# Side-chain replacements in a nanobody against a Pedobacter VRR-NUC protein

The target is a VRR-NUC domain-containing protein from an unclassified Pedobacter: MEFRDQSEVAIQSKAYVNLWNNRPDLRGRVFAINNNSQNSIKGALNKSMGVLPGVADMAFILNNGGILWIEWKTPTGSQSKQQIEWEKTITQLGHTYVIVHSEQEFLLVIDQYNA

The starting binder is a 126-residue nanobody (VHH): QVQLVESGGGLVQAGGSLRLSCAASGRTPIDFIYGWFRQAPGKEREIVGAIRMLGGKTYYADSVRGRVTISRDYAQNTVYLQMNSLKPEDTAVYYCAAKHYYGGSYYENEEDYDYWGQGTQVTVSS

The two are predicted to dock like this:
Amino acid sequence: MEFRDQSEVAIQSKAYVNLWNNRPDLRGRVFAINNNSQNSIKGALNKSMGVLPGVADMAFILNNGGILWIEWKTPTGSQSKQQIEWEKTITQLGHTYVIVHSEQEFLLVIDQYNA
Amino acid sequence: QVQLVESGGGLVQAGGSLRLSCAASGRTPIDFIYGWFRQAPGKEREIVGAIRMLGGKTYYADSVRGRVTISRDYAQNTVYLQMNSLKPEDTAVYYCAAKHYYGGSYYENEEDYDYWGQGTQVTVSS
């Protein structure tokens, strides 16, 4: 009934729309990941289809063939226990995970990793 | 892997100011936390402050409250420690350290920092 629904989703949505509009070269390379089973009716179905809590909110397909995993938070938000565990797991396997708290941070990350 | 090189240390009169730099090289992800630590003769190393490169959020130890500012330069992979109103008790070797930012990270935990510079001496005379 609460959490990142309004503020976090709104920030992510605005940032994605702006990126889509201003960076047509990145279309198809940055996208959202379904990682949320908030609807009780759909929670069991999502779980049976492999929707996993704690997975990053977005992926960025990199020029070098890798993937940058991007987690969205509000300015004061923190990760859940599942998010922390997932981050630890994939970074221990050598993958790259970044937490962004604003559109400005998101755009800096996109520019840094698009080089 | 990651190399950290401090500079800007030296001798300064009490009440003066000094700016330390920490240049990072190697594979330095934008989401590192960089910490400044210091060790006075005969004392344990202590945190001065820290900054997350992405977003610029800072932490400052109470012992330096109001006298230091940490900043960063994305383009040069460099972190700065500006120290003002220096006192003789600020005399120490100052170290730059770095760690990866995790969502549960505490900036002040020295044992979590994986990369360390060699240190730069700061001496504050009366």

The site centres on a target strand carrying Val98 and Ile99, flanked by a helix bearing Glu87, a loop bearing Gln79, and a helical face from Glu105 to Tyr113. The binder meets it with its three variable loops, CDR1 to CDR3, and framework residue Tyr74. Numbering is sequential along each chain and follows no antibody scheme.

All structures and outcomes here are computed predictions, untested by experiment. Each trial is built on and compared with the working design, the best one so far.

## Trial 1: G103A

True or false: with G103A, the binder no longer binds as well as the working design.

Prediction: True, it is expected to bind less well. Binder Gly103, in CDR3, hydrogen-bonds through its backbone to target Gln79 and Glu87. The alanine variant has no reliable pose. In this version of the binder, an added methyl group may disturb how the loop sits. Glycine stays.

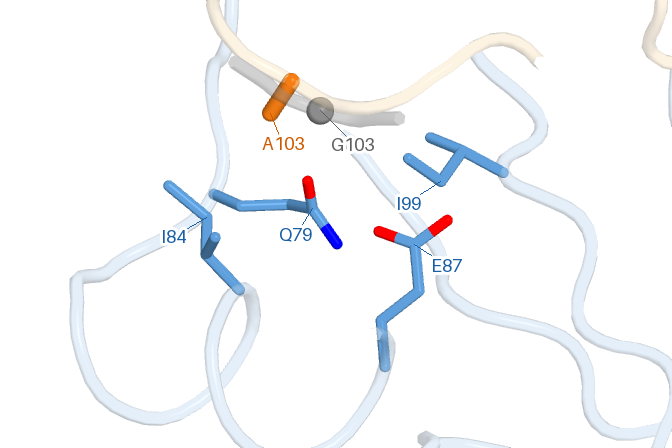
G103A is overlaid on the earlier pose near target Gln79 and Glu87, with the old residue gray, the new side chain orange and target residues blue. These views use one predicted model apiece and draw its polar contacts as dashes; some don't hold up in repeat predictions, and the text doesn't count them.

## Trial 2: L54P+Y101G

How does L54P+Y101G affect recognition of the target?

Prediction: Modelled recognition suffers. Binder Leu54 in CDR2 rests against target Glu105, Leu108 and Val109, while binder Tyr101 in CDR3 covers target Ile99. The variant cannot be placed with confidence and is dropped. Both replacements shed nonpolar surface and alter backbone flexibility, so either could be responsible.

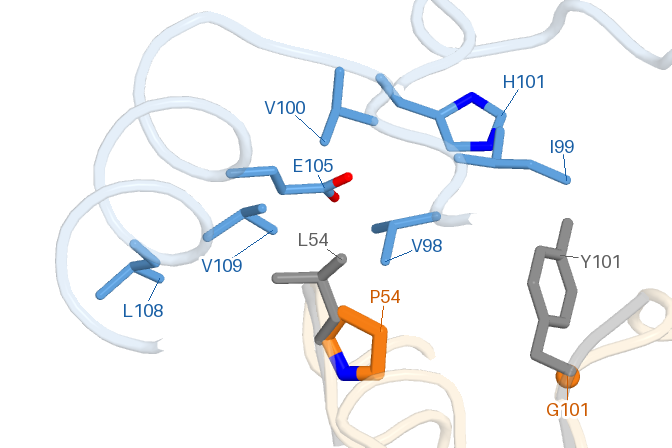
L54P+Y101G is overlaid on the earlier pose near target Ile99, Glu105, Leu108 and Val109.

## Trial 3: I30V+Y102W

Is I30V+Y102W worth making?

Prediction: Probably not; binding is predicted to fall. Binder Ile30 in CDR1 touches target Gln112, and binder Tyr102 in CDR3 lies against target Glu87. One side chain shrinks and the other grows, but no dependable pose shows which matters. Neither replacement is kept.

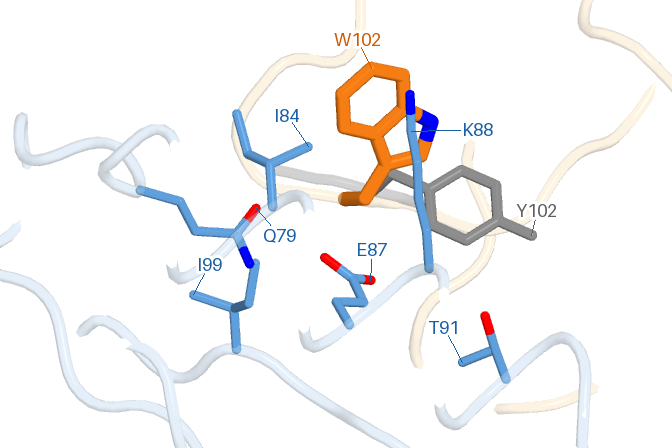
Y102W is shown with target Ile84, Glu87, Lys88 and Thr91.

## Trial 4: R52S+H100E

True or false: R52S+H100E would boost affinity.

Prediction: False; computed affinity goes down. Binder Arg52 in CDR2 hydrogen-bonds to the backbone of target Ile99, and binder His100 in CDR3 grazes target Glu87 and Tyr97. The new pose is uncertain. Serine may be too short to reach the strand, or glutamate may repel target Glu87. The pair is discarded.

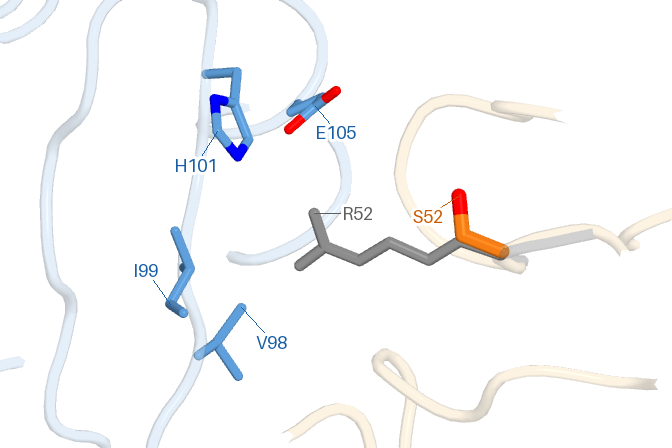
R52S is overlaid on the earlier pose near target Val98, Ile99, His101 and Glu105.

## Trial 5: Y101F+Y102F

Is there any binding benefit from Y101F+Y102F?

Prediction: None; the pair is a predicted liability. The binder's tyrosines lean on target Ile99 and Glu87, respectively. Phenylalanine preserves each ring but lacks the hydroxyl, and no convincing pose emerges. At least one hydroxyl probably matters, so both tyrosines remain.

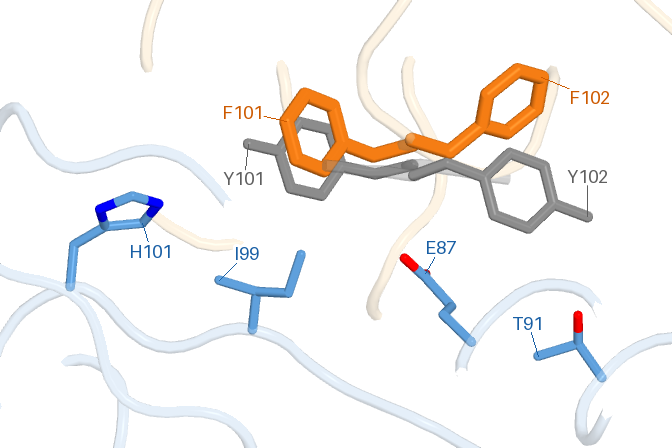
Y101F+Y102F is overlaid on the earlier pose near target Glu87, Thr91, Ile99 and His101.

## Trial 6: P29S

True or false: with P29S, the binder no longer binds as well as the working design.

Prediction: True, modelled binding is weaker. Binder Pro29 in CDR1 only brushes target Tyr113, and the serine variant has no settled placement. So faint a contact explains little, though proline may help shape the loop. It stays.

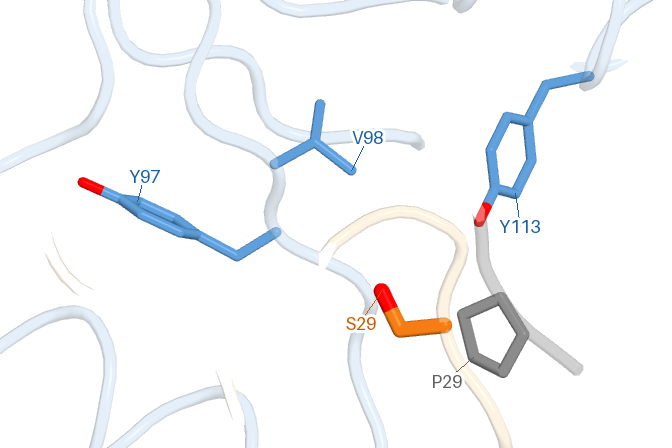
P29S is shown with target Tyr97, Val98 and Tyr113.

## Trial 7: Y102W

What does Y102W alone do to recognition?

Prediction: Recognition is expected to suffer. Binder Tyr102 sits against target Glu87, whereas tryptophan yields no trustworthy pose. Its larger ring system may fit this helix poorly, or the missing hydroxyl may matter. The replacement is unfavorable even without I30V and is dropped.

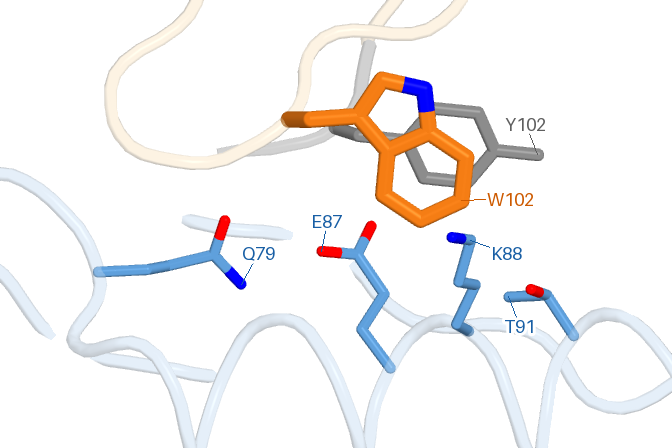
Y102W is shown with target Gln79, Glu87, Lys88 and Thr91.

## Trial 8: H100V

Would H100V be worthwhile?

Prediction: Probably not; a fall in binding is predicted. Binder His100 lightly touches target Glu87 and Tyr97, and the valine variant cannot be positioned reliably. Valine cannot offer histidine's side-chain hydrogen bonds, which may matter beside a glutamate. The starting sequence remains the working design.

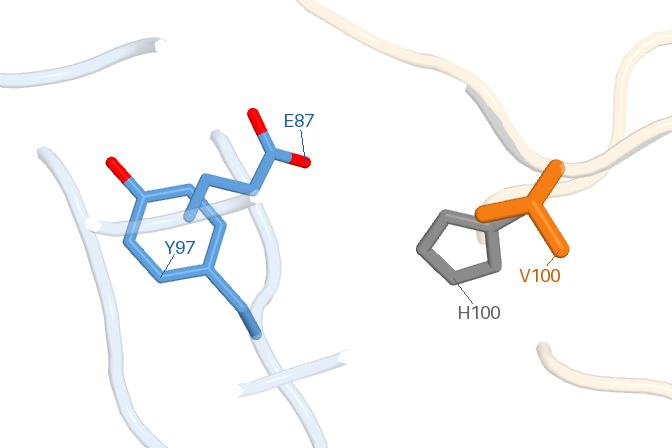
H100V is overlaid on the earlier pose near target Glu87 and Tyr97.

## Trial 9: D31N

True or false: D31N would raise affinity.

Prediction: True, predicted affinity goes up. Binder Asp31 in CDR1 rests on target Val98. Asparagine keeps that contact and adds a hydrogen bond to the backbone of target Tyr97, plausibly because its amide can donate where aspartate's carboxylate only accepts. Elsewhere, binder Tyr102 gains packing against target Ile84 and Lys88, while binder Ile30 loosens from target Gln112. D31N enters the working design.

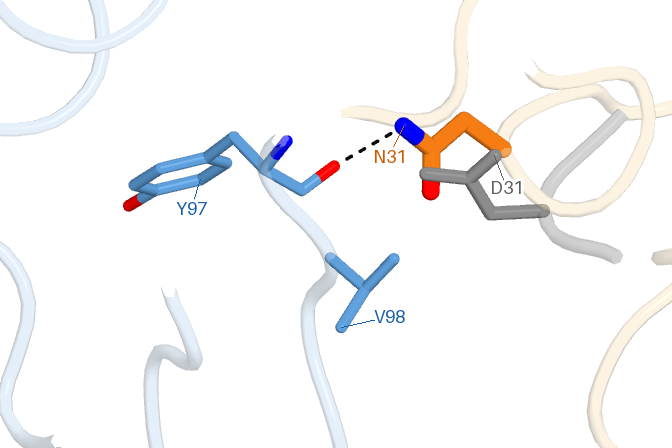
D31N is shown with target Tyr97 and Val98.

## Trial 10: G55S

Does G55S bring any binding benefit?

Prediction: None; it is modelled as a liability. Binder Gly55 in CDR2 scarcely reaches target Glu105, while serine packs against it. Binder Tyr102 gains a backbone-to-backbone hydrogen bond with target Gln79 but loses its packing against target Lys88. This trade does not clearly explain the decline. Glycine is retained.

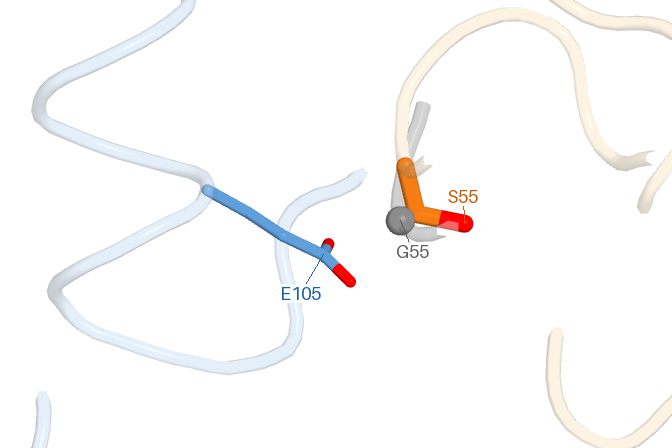
G55S is shown with target Glu105.

## Trial 11: Y101S

True or false: with Y101S, the binder no longer binds as well as the working design.

Prediction: True, it is predicted to bind far less well. Binder Tyr101 lies against target Ile99 and His101 and hydrogen-bonds to the latter. Serine gives no credible pose. It has a hydroxyl too, but presumably lacks the reach and packing surface that the ring provides. Tyrosine stays.

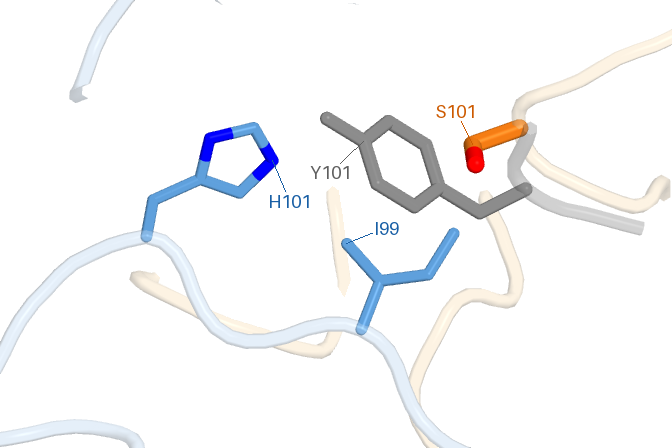
Y101S is overlaid on the earlier pose near target Ile99 and His101.

## Trial 12: P29S

With D31N in place, how does P29S affect recognition?

Prediction: Computed recognition suffers again. Binder Pro29 now has no persistent contact with the target, and the variant's placement is uncertain. The contacts leave this result unexplained, and the working design is unchanged.

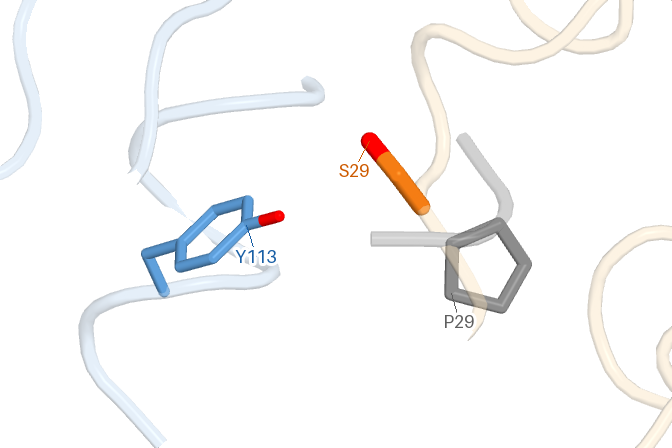
P29S is shown with target Tyr113.

## Trial 13: I30L+R52N

Is I30L+R52N worth making?

Prediction: Probably not; binding is predicted to fall sharply. Binder Ile30 skims target Val98, Val109, Gln112 and Tyr113. Binder Arg52 hydrogen-bonds to the backbone of target Ile99 and forms a salt bridge with target Glu105. The variant has no reliable pose. Losing arginine's length and charge is a plausible cause, although the trial does not separate the replacements. Both are discarded.

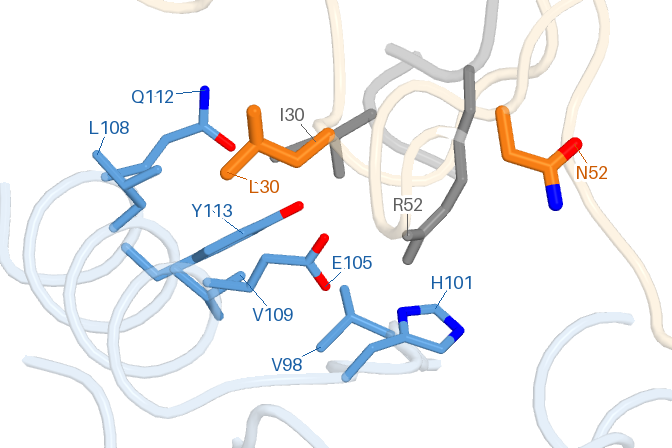
I30L+R52N is shown with target Val98, Glu105, Val109, Gln112 and Tyr113.

## Trial 14: P29S+I30L

True or false: P29S+I30L would boost affinity.

Prediction: True, computed affinity rises by a large margin. Where isoleucine made glancing contact, binder Leu30 nestles against target Val109, Gln112 and Tyr113, and its backbone hydrogen-bonds to that tyrosine. Binder Ser29 brushes target Thr96, Tyr97, Val98 and Tyr113, where proline had no lasting contact.

The changes spread. Binder Arg27 gains a hydrogen bond to the backbone of target Gly94. Binder Asn31 now packs against target Tyr97 and hydrogen-bonds to target Glu87, while binder His100 loses its bond to that glutamate.

P29S alone is unfavorable in this same background, so the gain appears to need leucine. I30L is never tried alone, however, and serine may free the backbone to let leucine settle in. Both join the working design.

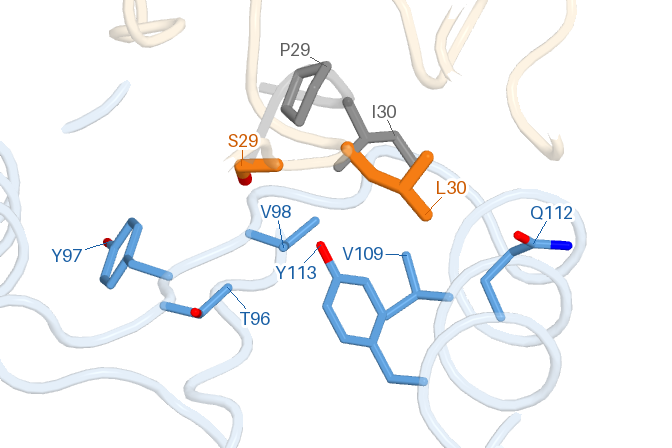
P29S+I30L is shown with target Thr96, Tyr97, Val98, Val109, Gln112 and Tyr113.

## Trial 15: G103A

Is there any binding benefit from G103A in this working design?

Prediction: Yes, a predicted benefit. Binder Gly103 offers a backbone hydrogen bond to target Gln79. Alanine keeps it, adds a backbone-to-backbone bond with the same residue, and fits against target Ser78, Gln79 and Ile99. Binder Tyr101 also gains packing against target His101.

The same replacement is unfavorable in trial 1. The intervening CDR1 changes may seat the binder so that the methyl group now fills a small space. G103A is carried forward.

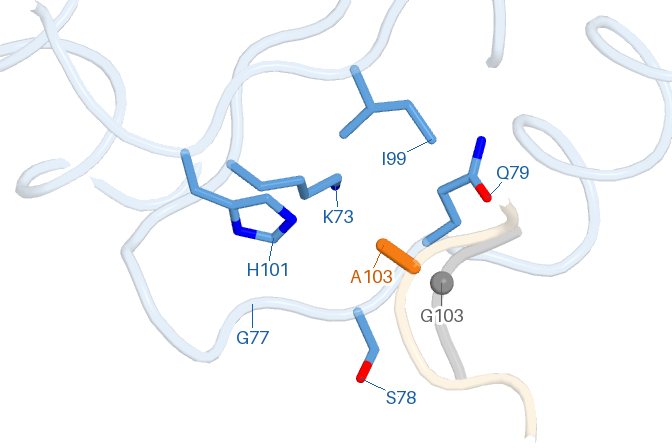
G103A is shown with target Ser78, Gln79, Ile99 and His101.

## Trial 16: A103Y

True or false: with A103Y, the binder no longer binds as well as the working design.

Prediction: True, modelled binding is far weaker. Binder Tyr103 still touches target Ser78 and Gln79 and keeps a backbone hydrogen bond to the latter. It loses alanine's packing against target Ile99 and the backbone-to-backbone bond with target Gln79, and binder Tyr102 comes away from target Ile84. The bulky ring probably displaces the loop. Alanine stays.

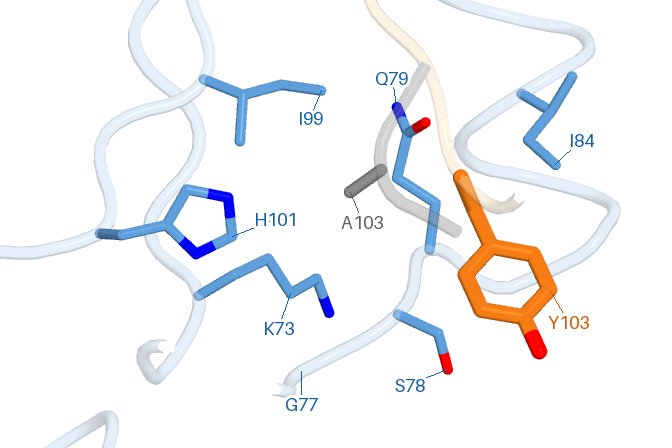
A103Y is shown with target Ser78, Gln79, Ile84 and Ile99.

## Trial 17: N31I

What is the effect of N31I on recognition?

Prediction: Recognition is expected to suffer greatly. Binder Asn31 hydrogen-bonds to target Glu87 and the backbones of target Tyr97 and Ile99, while resting against target Tyr97 and Val98. Isoleucine gives no dependable pose, probably because its hydrocarbon side chain cannot satisfy those polar partners. Asparagine is retained.

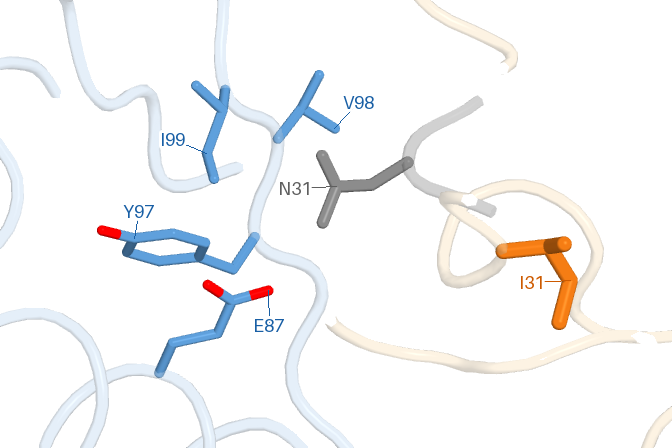
N31I is overlaid on the earlier pose near target Glu87, Tyr97, Val98 and Ile99.

## P29S+I30L+D31N+G103A and what the target wants

The best design overall carries P29S+I30L+D31N+G103A. Its interface is modelled with confidence, and it is predicted to bind far better than the starting nanobody.

Its sequence is: QVQLVESGGGLVQAGGSLRLSCAASGRTSLNFIYGWFRQAPGKEREIVGAIRMLGGKTYYADSVRGRVTISRDYAQNTVYLQMNSLKPEDTAVYYCAAKHYYAGSYYENEEDYDYWGQGTQVTVSS

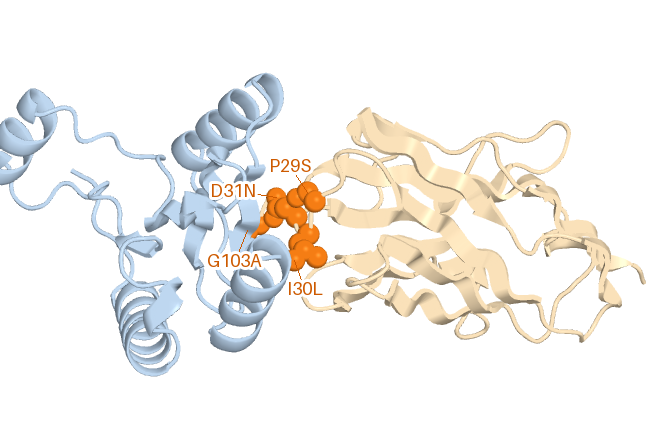
The whole final complex shows the target in pale blue, the binder in pale orange and the side chains that differ from the start as orange spheres.

Along the target's strand, the predictions favor polar side chains that can bond to exposed backbone. Binder Asn31 does this better than aspartate or isoleucine. Binder Arg52 reaches both that backbone and the charge of target Glu105, though it is only ever replaced alongside another residue. Binder Arg27 bonds to the nearby loop at target Gly94.

On the target helix from Glu105 to Tyr113, the favored design supplies nonpolar packing through binder Leu30, Leu54 and Tyr74, with Leu30 accompanied by Ser29. In the binder's CDR3, the predictions favor His100 beside target Thr91, Tyr101 against target Ile99 and His101, and Tyr102 across target Ile84, Glu87 and Lys88. Once the CDR1 replacements are present, they favor a small alanine at binder position 103, with its backbone bonded to target Gln79.

In the binder, the predictions argue against serine at 55 or 101, valine at 100, tryptophan at 102, tyrosine at 103, and removing the hydroxyls at 101 and 102 together. They also disfavor P29S on its own and G103A in the starting sequence. Both belong to the best design, so a replacement rejected in one setting can deserve another trial when the rest of the interface changes.